Engineer: This site on an Actinoplanes anti-sigma factor antagonist mixes greasy helical side chains with charged ones, so an antibody Fv has to cover the former while accommodating the latter.

Target: MHGFPERVILDVGVRECGEDAVLISVAGEVDGDNCAELRSRLTGHDARHVTLDLDALTFIGSAGVRELLYCREVVEQLGGTLMISRAHENVRQILTLCGLTELLASPQYDRN

Starting Fv: VH: EVQLVESGGGLVQPGGSLRLSCAASGFTRSNYWMHWVRQAPGKGLEWVARIISSTGDTRYADSVKGRFTISADTSKNTAYLQMNSLRAEDTAVYYCARIGAGRGELGVGLAYWGQGTLVTVSS VL: DIQMTQSPSSLSASVGDRVTITCRASQDISKNLLNYLAWYQQKPGKAPKLLIYWADELQSGVPSRFSGSGSGTDFTLTISSLQPEDFATYYCQQFRSFPLTFGQGTKVEIK

Computed backbone of the complex, before any changes:
Amino acid sequence: MHGFPERVILDVGVRECGEDAVLISVAGEVDGDNCAELRSRLTGHDARHVTLDLDALTFIGSAGVRELLYCREVVEQLGGTLMISRAHENVRQILTLCGLTELLASPQYDRN
Amino acid sequence: EVQLVESGGGLVQPGGSLRLSCAASGFTRSNYWMHWVRQAPGKGLEWVARIISSTGDTRYADSVKGRFTISADTSKNTAYLQMNSLRAEDTAVYYCARIGAGRGELGVGLAYWGQGTLVTVSS
Amino acid sequence: DIQMTQSPSSLSASVGDRVTITCRASQDISKNLLNYLAWYQQKPGKAPKLLIYWADELQSGVPSRFSGSGSGTDFTLTISSLQPEDFATYYCQQFRSFPLTFGQGTKVEIK
């Protein structure tokens, strides 16, 4: 087995939104090889209210879903919240199968 | 470096009261998420109470509800356990403990523990 | 309340042995992809030390000879090659629902 294709690109942006809230944008694909980077960015702040923008996320494997669930459980223990503002249909299906649809906002009227 | 230090233990008669303190250092404001866990001599671990100071949410074991009150003082980086109507079965080492959350940690296991303070309830 | 039962209550082992401790919950402590179980080590006169959380996530600074597994109601802590510093009492703990509850402990002694 030769060749080493370009590693799947994961790009995570973090924007502080006031004193106790962050917006975290996730782009690309999350799998077992890069989920540690996702964890680092999900925990790299002191805010208790986390909004995930997954509009540019094209794939998330079970390791990535576990990281989102870990994050939710931790922020709830801190008295905060985790929600997902945007996600494509394929990611929404994965989240639904994992029982996570309650994290999704209802954005019928919020299209940018 | 993170540190939790309990104090306020001692000998008390049944029906008496004590107030335990858990002083935290090396944490930010998130250090007000405290659990109390106790261990009777020669016995296992028993969860007692938890506070989330940011929301004021408290939870208690059934064995202590109505008798114990957990609280926090943000100005002193300290959590408290007020123990009233003490009984012999409350005799234990009392630990304060905190989940591993924040920079690089996504666990809800109790990652940080104090050294414990002994409470003895005896005539 | 969820009762946690460990087995065995005690065991004797030699340095280098593989040790397995089991923990059974009276109710399912899994939800979705999460297993709400932690393992602690406690030495006499010391506070407990977190080894494993989420059933299989190793706490920072814990040697890789420790591992956890299981789901639902049945969980296992494994020490792949017992070291002298591993002689201690081990506790499992569920954090699925309040009240949080611990197993009764498993004492691992030197043979």
């Amino acid at each position: 087995m030769h060749g080493f294709p370009e590693r799947v690109i994961l790009d995570v942006g973090v924007r502080e939104c006031g004193e106790d809230a962050v917006l975290i944008s996730v782009a690309g694909e999350v799998d077992g090889d890069n989920c540690a980077e996702l964890r680092s960015r999900l925990t790299g702040h002191d805010a208790r209210h986390v909004t995930l923008d997954l509009d540019a996320l094209t794939f998330i494997g079970s390791a990535g879903v576990r990281e989102l669930l870990y994050c939710r459980e931790v922020v709830e223990q801190l008295g905060g919240t985790l929600m997902i503002s945007r996600a494509h249909e394929n990611v929404r299906q994965i989240l639904t199968l994992c029982g996570l649809t309650e994290l999704l906002a209802s954005p019928q009227y919020d299209r940018n | 470096e993170v540190q939790l230090v309990e104090s306020g233990g001692g000998l008390v008669q049944p029906g008496g009261s004590l107030r335990l303190s858990c002083a935290a250092s090396g944490f930010t404001r998130s250090n007000y998420w405290m659990h109390w866990v106790r261990q009777a001599p020669g016995k296992g671990l028993e969860w007692v109470a938890r506070i989330i100071s940011s929301t004021g949410d408290t939870r208690y074991a059934d064995s202590v509800k109505g008798r114990f009150t957990i609280s926090a003082d943000t100005s002193k980086n300290t959590a408290y356990l007020q123990m009233n109507s003490l009984r012999a079965e409350d005799t234990a080492v009392y630990y304060c403990a905190r989940i591993g959350a924040g920079r690089g940690e996504l666990g809800v296991g109790l990652a940080y523990w104090g050294q414990g303070t002994l409470v003895t309830v005896s005539s | 309340d969820i009762q946690m039962t460990q087995s065995p209550s005690s065991l004797s082992a030699s340095v280098g042995d593989r040790v397995t401790i089991t923990c059974r919950a009276s109710q399912d402590i899994s939800k979705n992809l999460l297993n709400y179980l932690a393992w602690y080590q406690q030495k006499p006169g010391k506070a407990p030390k977190l080894l494993i959380y989420w059933a299989d996530e190793l706490q920072s600074g814990v040697p890789s000879r420790f591992s956890g597994s299981g789901s639902g109601t049945d969980f296992t802590l494994t020490i792949s090659s017992l070291q002298p510093e591993d002689f201690a009492t081990y506790y499992c703990q569920q954090f699925r629902s309040f009240p949080l509850t611990f197993g009764q402990g498993t004492k691992v002694e030197i043979k």

Analyst: Every structure and binding effect here comes from computation, not measurement. Numbering is sequential along each chain rather than by antibody convention.

Engineer: Heavy-chain Trp33 rests against target Leu78. I only have budget for mutations that improve binding. Does Trp33Ala qualify?

Analyst: It qualifies; predicted binding rises sharply, and it carries forward. Alanine only grazes target Gln77, while heavy-chain Arg29 now reaches target Leu78 and the His45 backbone. Removing the bulky ring may let the loop settle better.

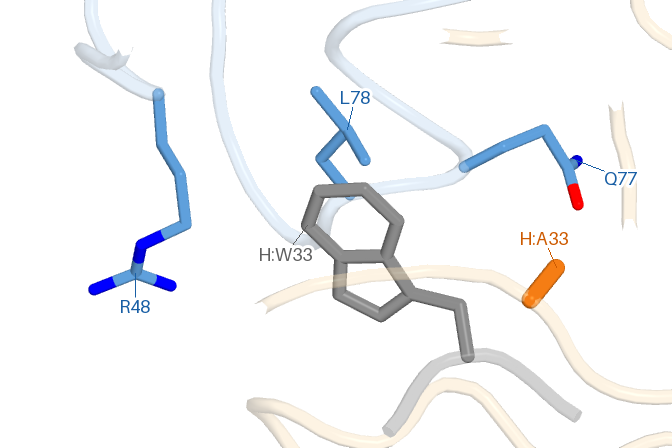
Heavy-chain Trp33Ala, old side chain gray and new orange, with target Arg48, Gln77 and Leu78 in blue. Dashes in these pictures mark polar contacts in a single prediction; only those that persist from model to model count as bonds in the text.

Engineer: What's the likely effect of heavy-chain Thr28Ser and Gly104Phe with light-chain Tyr36Leu? Thr28 brushes target Asp46, the Gly104 backbone hydrogen-bonds to target Thr43, and Tyr36 packs against and hydrogen-bonds to target Glu73.

Analyst: Likely a large loss. Ser28 loses contact, Phe104 lies against target Arg39 and Ser40, and Leu36 keeps only the packing. Both hydrogen bonds vanish, and either might matter.

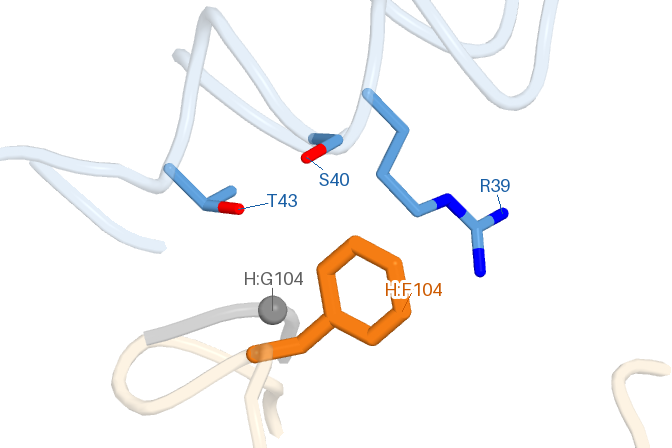
Heavy-chain Gly104Phe with target Arg39, Ser40 and Thr43.

Engineer: Would heavy-chain Gly102Arg, Glu105Gln and Val108Leu be a gain or a loss? The first two positions skim target Thr43; Val108 sits against target Glu73, Val74 and Gln77.

Analyst: A predicted gain, and all three join the running best. Arg102 hydrogen-bonds to the target's His45 backbone and packs against its Asp46, while Gln105 and Leu108 keep the same partners. Heavy-chain Arg50 and light-chain Tyr53 gain hydrogen bonds to target Gln77 and Arg39, respectively. Arginine plausibly suits that acidic loop, though its share isn't isolated.

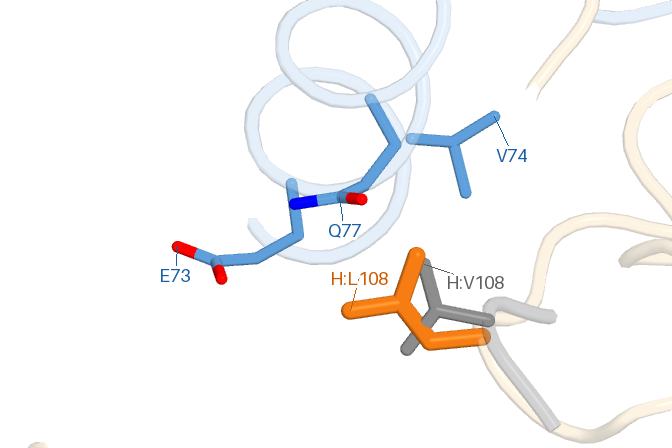
Heavy-chain Val108Leu with target Glu73, Val74 and Gln77.

Engineer: Is the binder worse than the running best after light-chain Tyr36Gly, which removes the ring and hydroxyl at target Glu73?

Analyst: Yes, it is predicted to bind worse. Glycine makes no lasting contact, and light-chain Leu33 slips off target Val65 and Arg66. The tyrosine may also brace its loop.

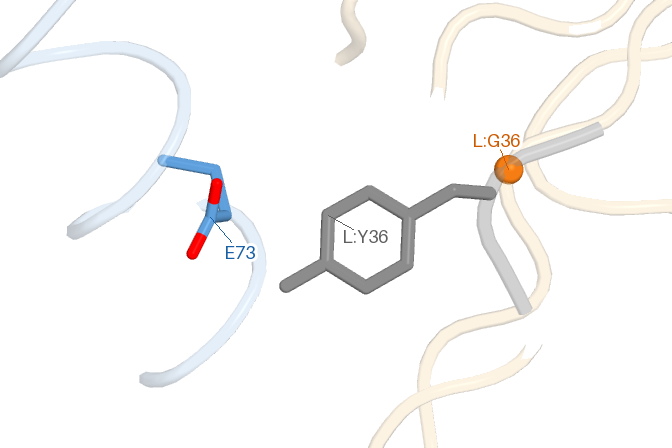
Light-chain Tyr36Gly with target Glu73.

Engineer: Do heavy-chain Ile99Leu and Gly107Leu with light-chain Tyr36Ile earn a place in my budget? Ile99 grazes target Val74 and Gln77, Gly107 grazes that valine, and Tyr36 holds target Glu73.

Analyst: They don't; computed binding falls steeply. Leu99 packs against target Gln77, but Leu107 gains nothing and Ile36 hardly reaches target Glu73. The missing tyrosine or crowding at heavy-chain 107 could be responsible.

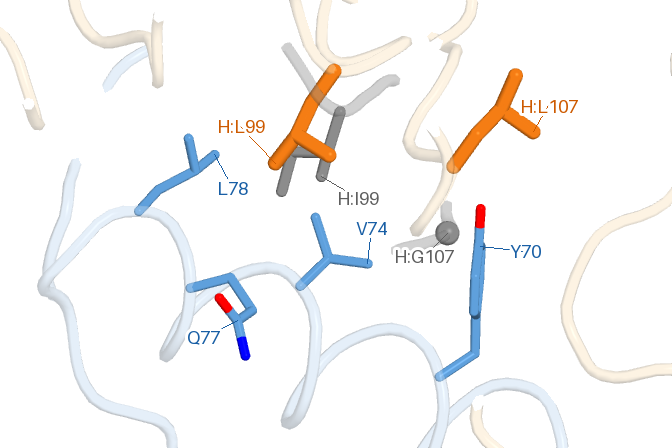
Heavy-chain Ile99Leu and Gly107Leu with target Tyr70, Val74, Gln77 and Leu78.

Engineer: Light-chain Asn32 lightly touches target Leu69, Arg72, Cys98 and Gly99. What should I expect from Asn32Tyr?

Analyst: Likely no real change, so asparagine stays. The ring settles against target Cys98 and Gly99, but packing there apparently adds little.

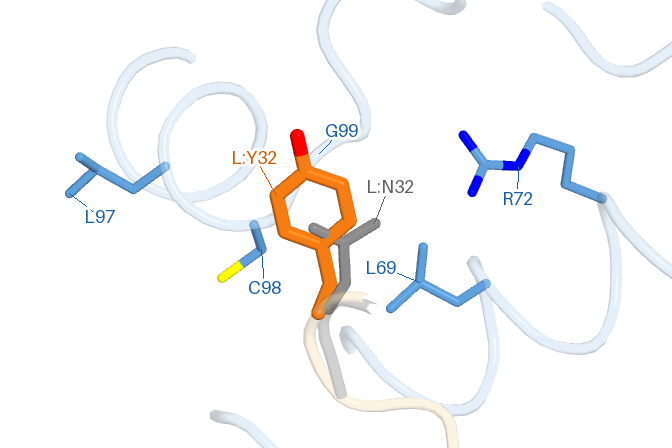
Light-chain Asn32Tyr with target Leu69, Arg72, Cys98 and Gly99.

Engineer: Gain or loss for heavy-chain Ile52Leu and Leu106Phe with light-chain Leu33Ile? Ile52 meets target Gln77 and Leu78; Leu106 nestles among target Arg39, Thr43, Tyr70, Cys71 and Val74; Leu33 covers target Val65, Arg66 and Leu69.

Analyst: A predicted loss. Leu52 keeps its partners, Phe106 adds target Leu42, and Ile33 drops target Val65. The hydrogen bonds from heavy-chain Arg50 and light-chain Tyr53 disappear. The larger ring may shift the fit, but this round can't separate the causes.

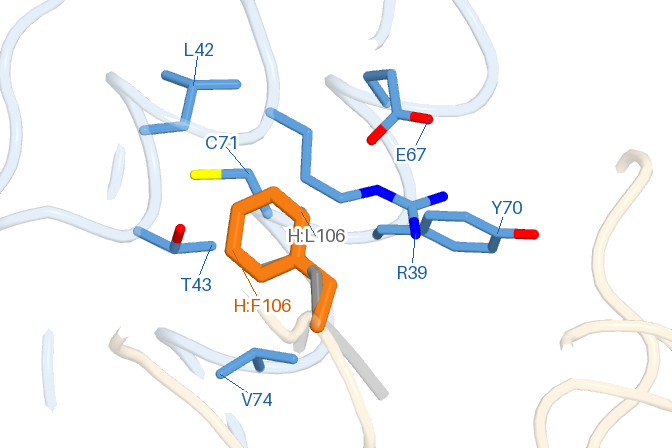
Heavy-chain Leu106Phe with target Arg39, Leu42, Thr43, Tyr70, Cys71 and Val74.

Engineer: Heavy-chain Gly107 just skirts target Val74. Does Gly107Arg leave a worse binder?

Analyst: Yes, much worse in the prediction. Arginine lands near target Arg39, positive beside positive, and heavy-chain Leu106 loses its packing there. Heavy-chain Arg50 and Ile52 also lose their hold on target Gln77. Repulsion and bulk probably both hurt.

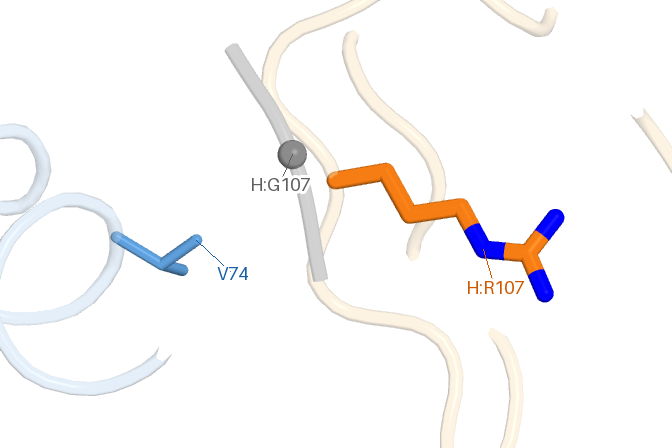
Heavy-chain Gly107Arg with target Val74.

Engineer: Is heavy-chain Arg29Met with light-chain Leu33Tyr and Asp56Pro worth funding? Arg29 now leans on target Asp46, Leu33 covers target Val65, Arg66 and Leu69, and Asp56 forms a salt bridge with target Arg66.

Analyst: It isn't; predicted binding is flat. None of the new residues holds a steady contact, but heavy-chain Arg103 gains a salt bridge to target Asp46 and a hydrogen bond to the target's His45 backbone. Those may compensate, or the lost contacts may matter little.

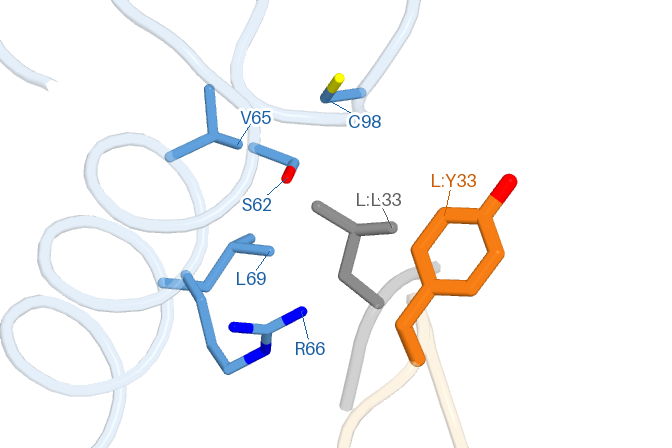
Light-chain Leu33Tyr with target Val65, Arg66 and Leu69.

Engineer: Light-chain Leu34 lies across target Leu69, Tyr70 and Glu73. What's the likely effect of Leu34Ser?

Analyst: Likely a large loss. Serine merely brushes target Arg66, Leu69 and Tyr70, and neighboring light-chain Leu33 loses its packing too. A small polar group seems unable to cover this hydrophobic patch.

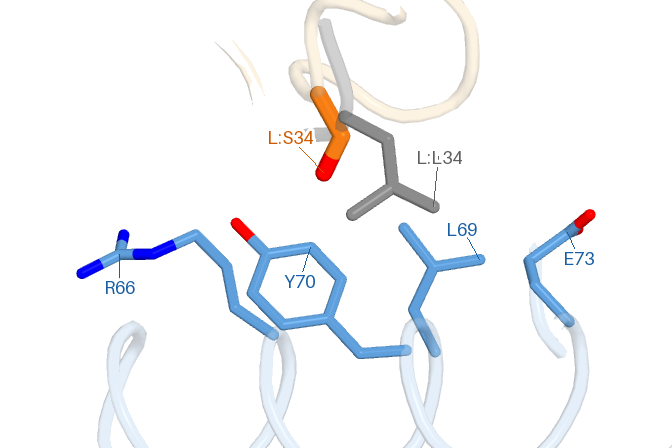
Light-chain Leu34Ser with target Arg66, Leu69, Tyr70 and Glu73.

Engineer: Would heavy-chain Ile52Arg and Gly104Ser with light-chain Asp56Tyr be a gain or a loss? The originals engage target Gln77 and Leu78, Thr43, and Arg66, respectively.

Analyst: A large predicted loss. Arg52 keeps the packing and hydrogen-bonds to the target's Glu76 backbone, but Ser104 and Tyr56 lose contact. Both replacements of Gly104 coincide with losing the bond to target Thr43, so that backbone shape may need glycine, although neither appears alone.

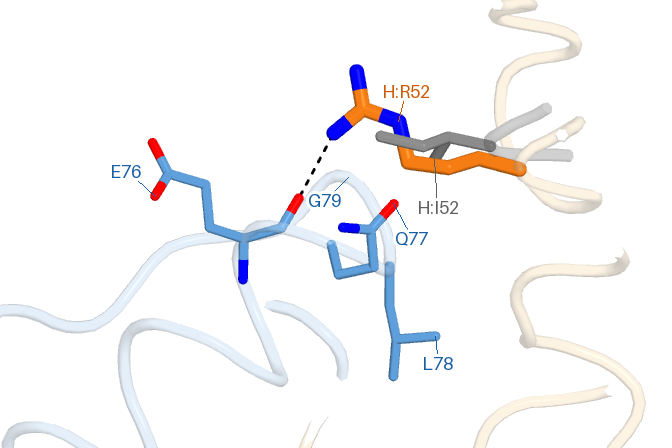
Heavy-chain Ile52Arg with target Glu76, Gln77 and Leu78.

Engineer: Light-chain Tyr36Arg puts a positive charge where tyrosine holds target Glu73. Is that worse than the running best?

Analyst: Yes, modelled binding is weaker. A salt bridge forms, but the ring's packing goes, as does that of light-chain Leu33. Charge pairing apparently can't replace the tyrosine's shape.

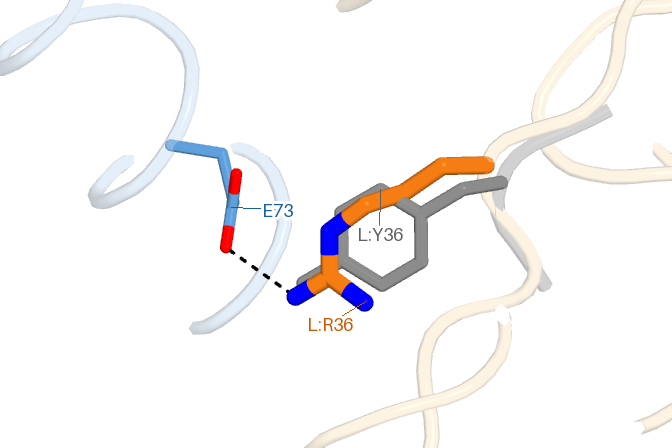
Light-chain Tyr36Arg with target Glu73.

Engineer: Do heavy-chain Arg29Leu and Met34Ile with light-chain Leu34Ile qualify for my budget? The arginine touches target Asp46, the methionine has no stable target contact, and the leucine covers target Leu69, Tyr70 and Glu73.

Analyst: They qualify; predicted binding goes up, and all three stay. Light-chain Ile34 covers target Arg66, Leu69 and Tyr70. Neither new heavy-chain residue makes steady contact, but heavy-chain Tyr32 takes up target Leu78 as heavy-chain Ile52 and Ser54 release it. The contacts don't clearly explain the gain.

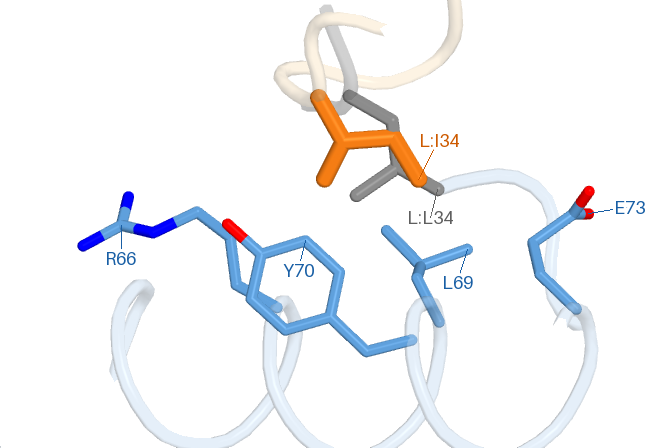
Light-chain Leu34Ile with target Arg66, Leu69, Tyr70 and Glu73.

Engineer: Heavy-chain Arg103 hydrogen-bonds to target Thr43, backbone to backbone. What is Arg103Gln likely to do?

Analyst: Likely nothing much, so arginine stays. Glutamine keeps the bond, presumably because it needs no particular side chain. Heavy-chain Asn31 and Tyr32 add hydrogen bonds to target Asp46 without evident benefit.

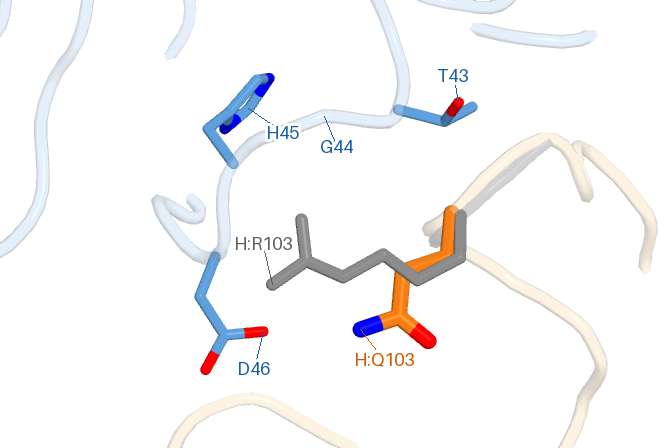
Heavy-chain Arg103Gln with target Thr43, His45 and Asp46.

Engineer: Are heavy-chain Asn31Ser, Arg102Gly and Leu106Gly a gain or a loss? Asn31 skims target Asp20, Asp46, Arg48 and Leu78, Arg102 grips the target's His45 to Ala47 loop, and Leu106 sits between the target helices bearing Thr43 and Tyr70.

Analyst: A large computed loss. Ser31 and Gly102 make only glancing contacts, and Gly106 has no steady one. Stripping two well-engaged side chains probably explains it, in unknown proportions.

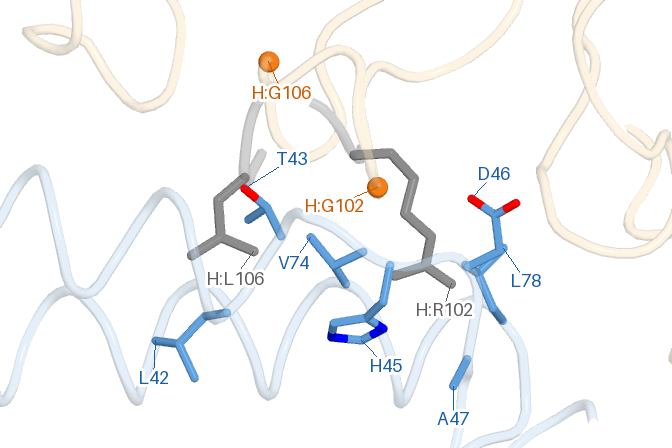
Heavy-chain Arg102Gly and Leu106Gly with target Thr43, His45, Asp46, Ala47 and Val74.

Engineer: Which design comes out best overall?

Analyst: The one combining heavy-chain Arg29Leu, Trp33Ala, Met34Ile, Gly102Arg, Glu105Gln and Val108Leu with light-chain Leu34Ile. It is predicted to bind far better than the start, with a confidently modelled interface.

Final Fv: VH: EVQLVESGGGLVQPGGSLRLSCAASGFTLSNYAIHWVRQAPGKGLEWVARIISSTGDTRYADSVKGRFTISADTSKNTAYLQMNSLRAEDTAVYYCARIGARRGQLGLGLAYWGQGTLVTVSS VL: DIQMTQSPSSLSASVGDRVTITCRASQDISKNLINYLAWYQQKPGKAPKLLIYWADELQSGVPSRFSGSGSGTDFTLTISSLQPEDFATYYCQQFRSFPLTFGQGTKVEIK

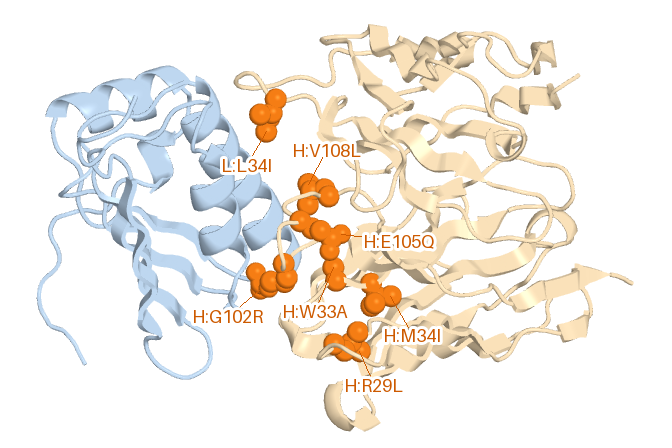
The final complex, target pale blue and binder pale orange, with side chains that differ from the start as orange spheres.

Engineer: So what does this target want from a binder?

Analyst: The predictions favor aliphatic side chains on its helices: heavy-chain Leu106 among target Thr43, Tyr70 and Val74, heavy-chain Leu108 beside target Val74 and Gln77, and leucine or isoleucine at light-chain 34 over target Leu69 and Tyr70. They also favor light-chain Tyr36 against target Glu73, where the final design retains packing without the hydrogen bond. Heavy-chain Arg102 supplies hydrogen bonds to the target's His45 and Ala47 backbone, and the heavy-chain backbone at 103 and 104 holds target Thr43.

They prefer alanine to tryptophan at heavy-chain 33, and glycine at heavy-chain 107 and, less certainly, 104. They argue against a positive charge at heavy-chain 107 near target Arg39, shrinking the hydrophobic anchors, and trading the tyrosine's packing for a salt bridge.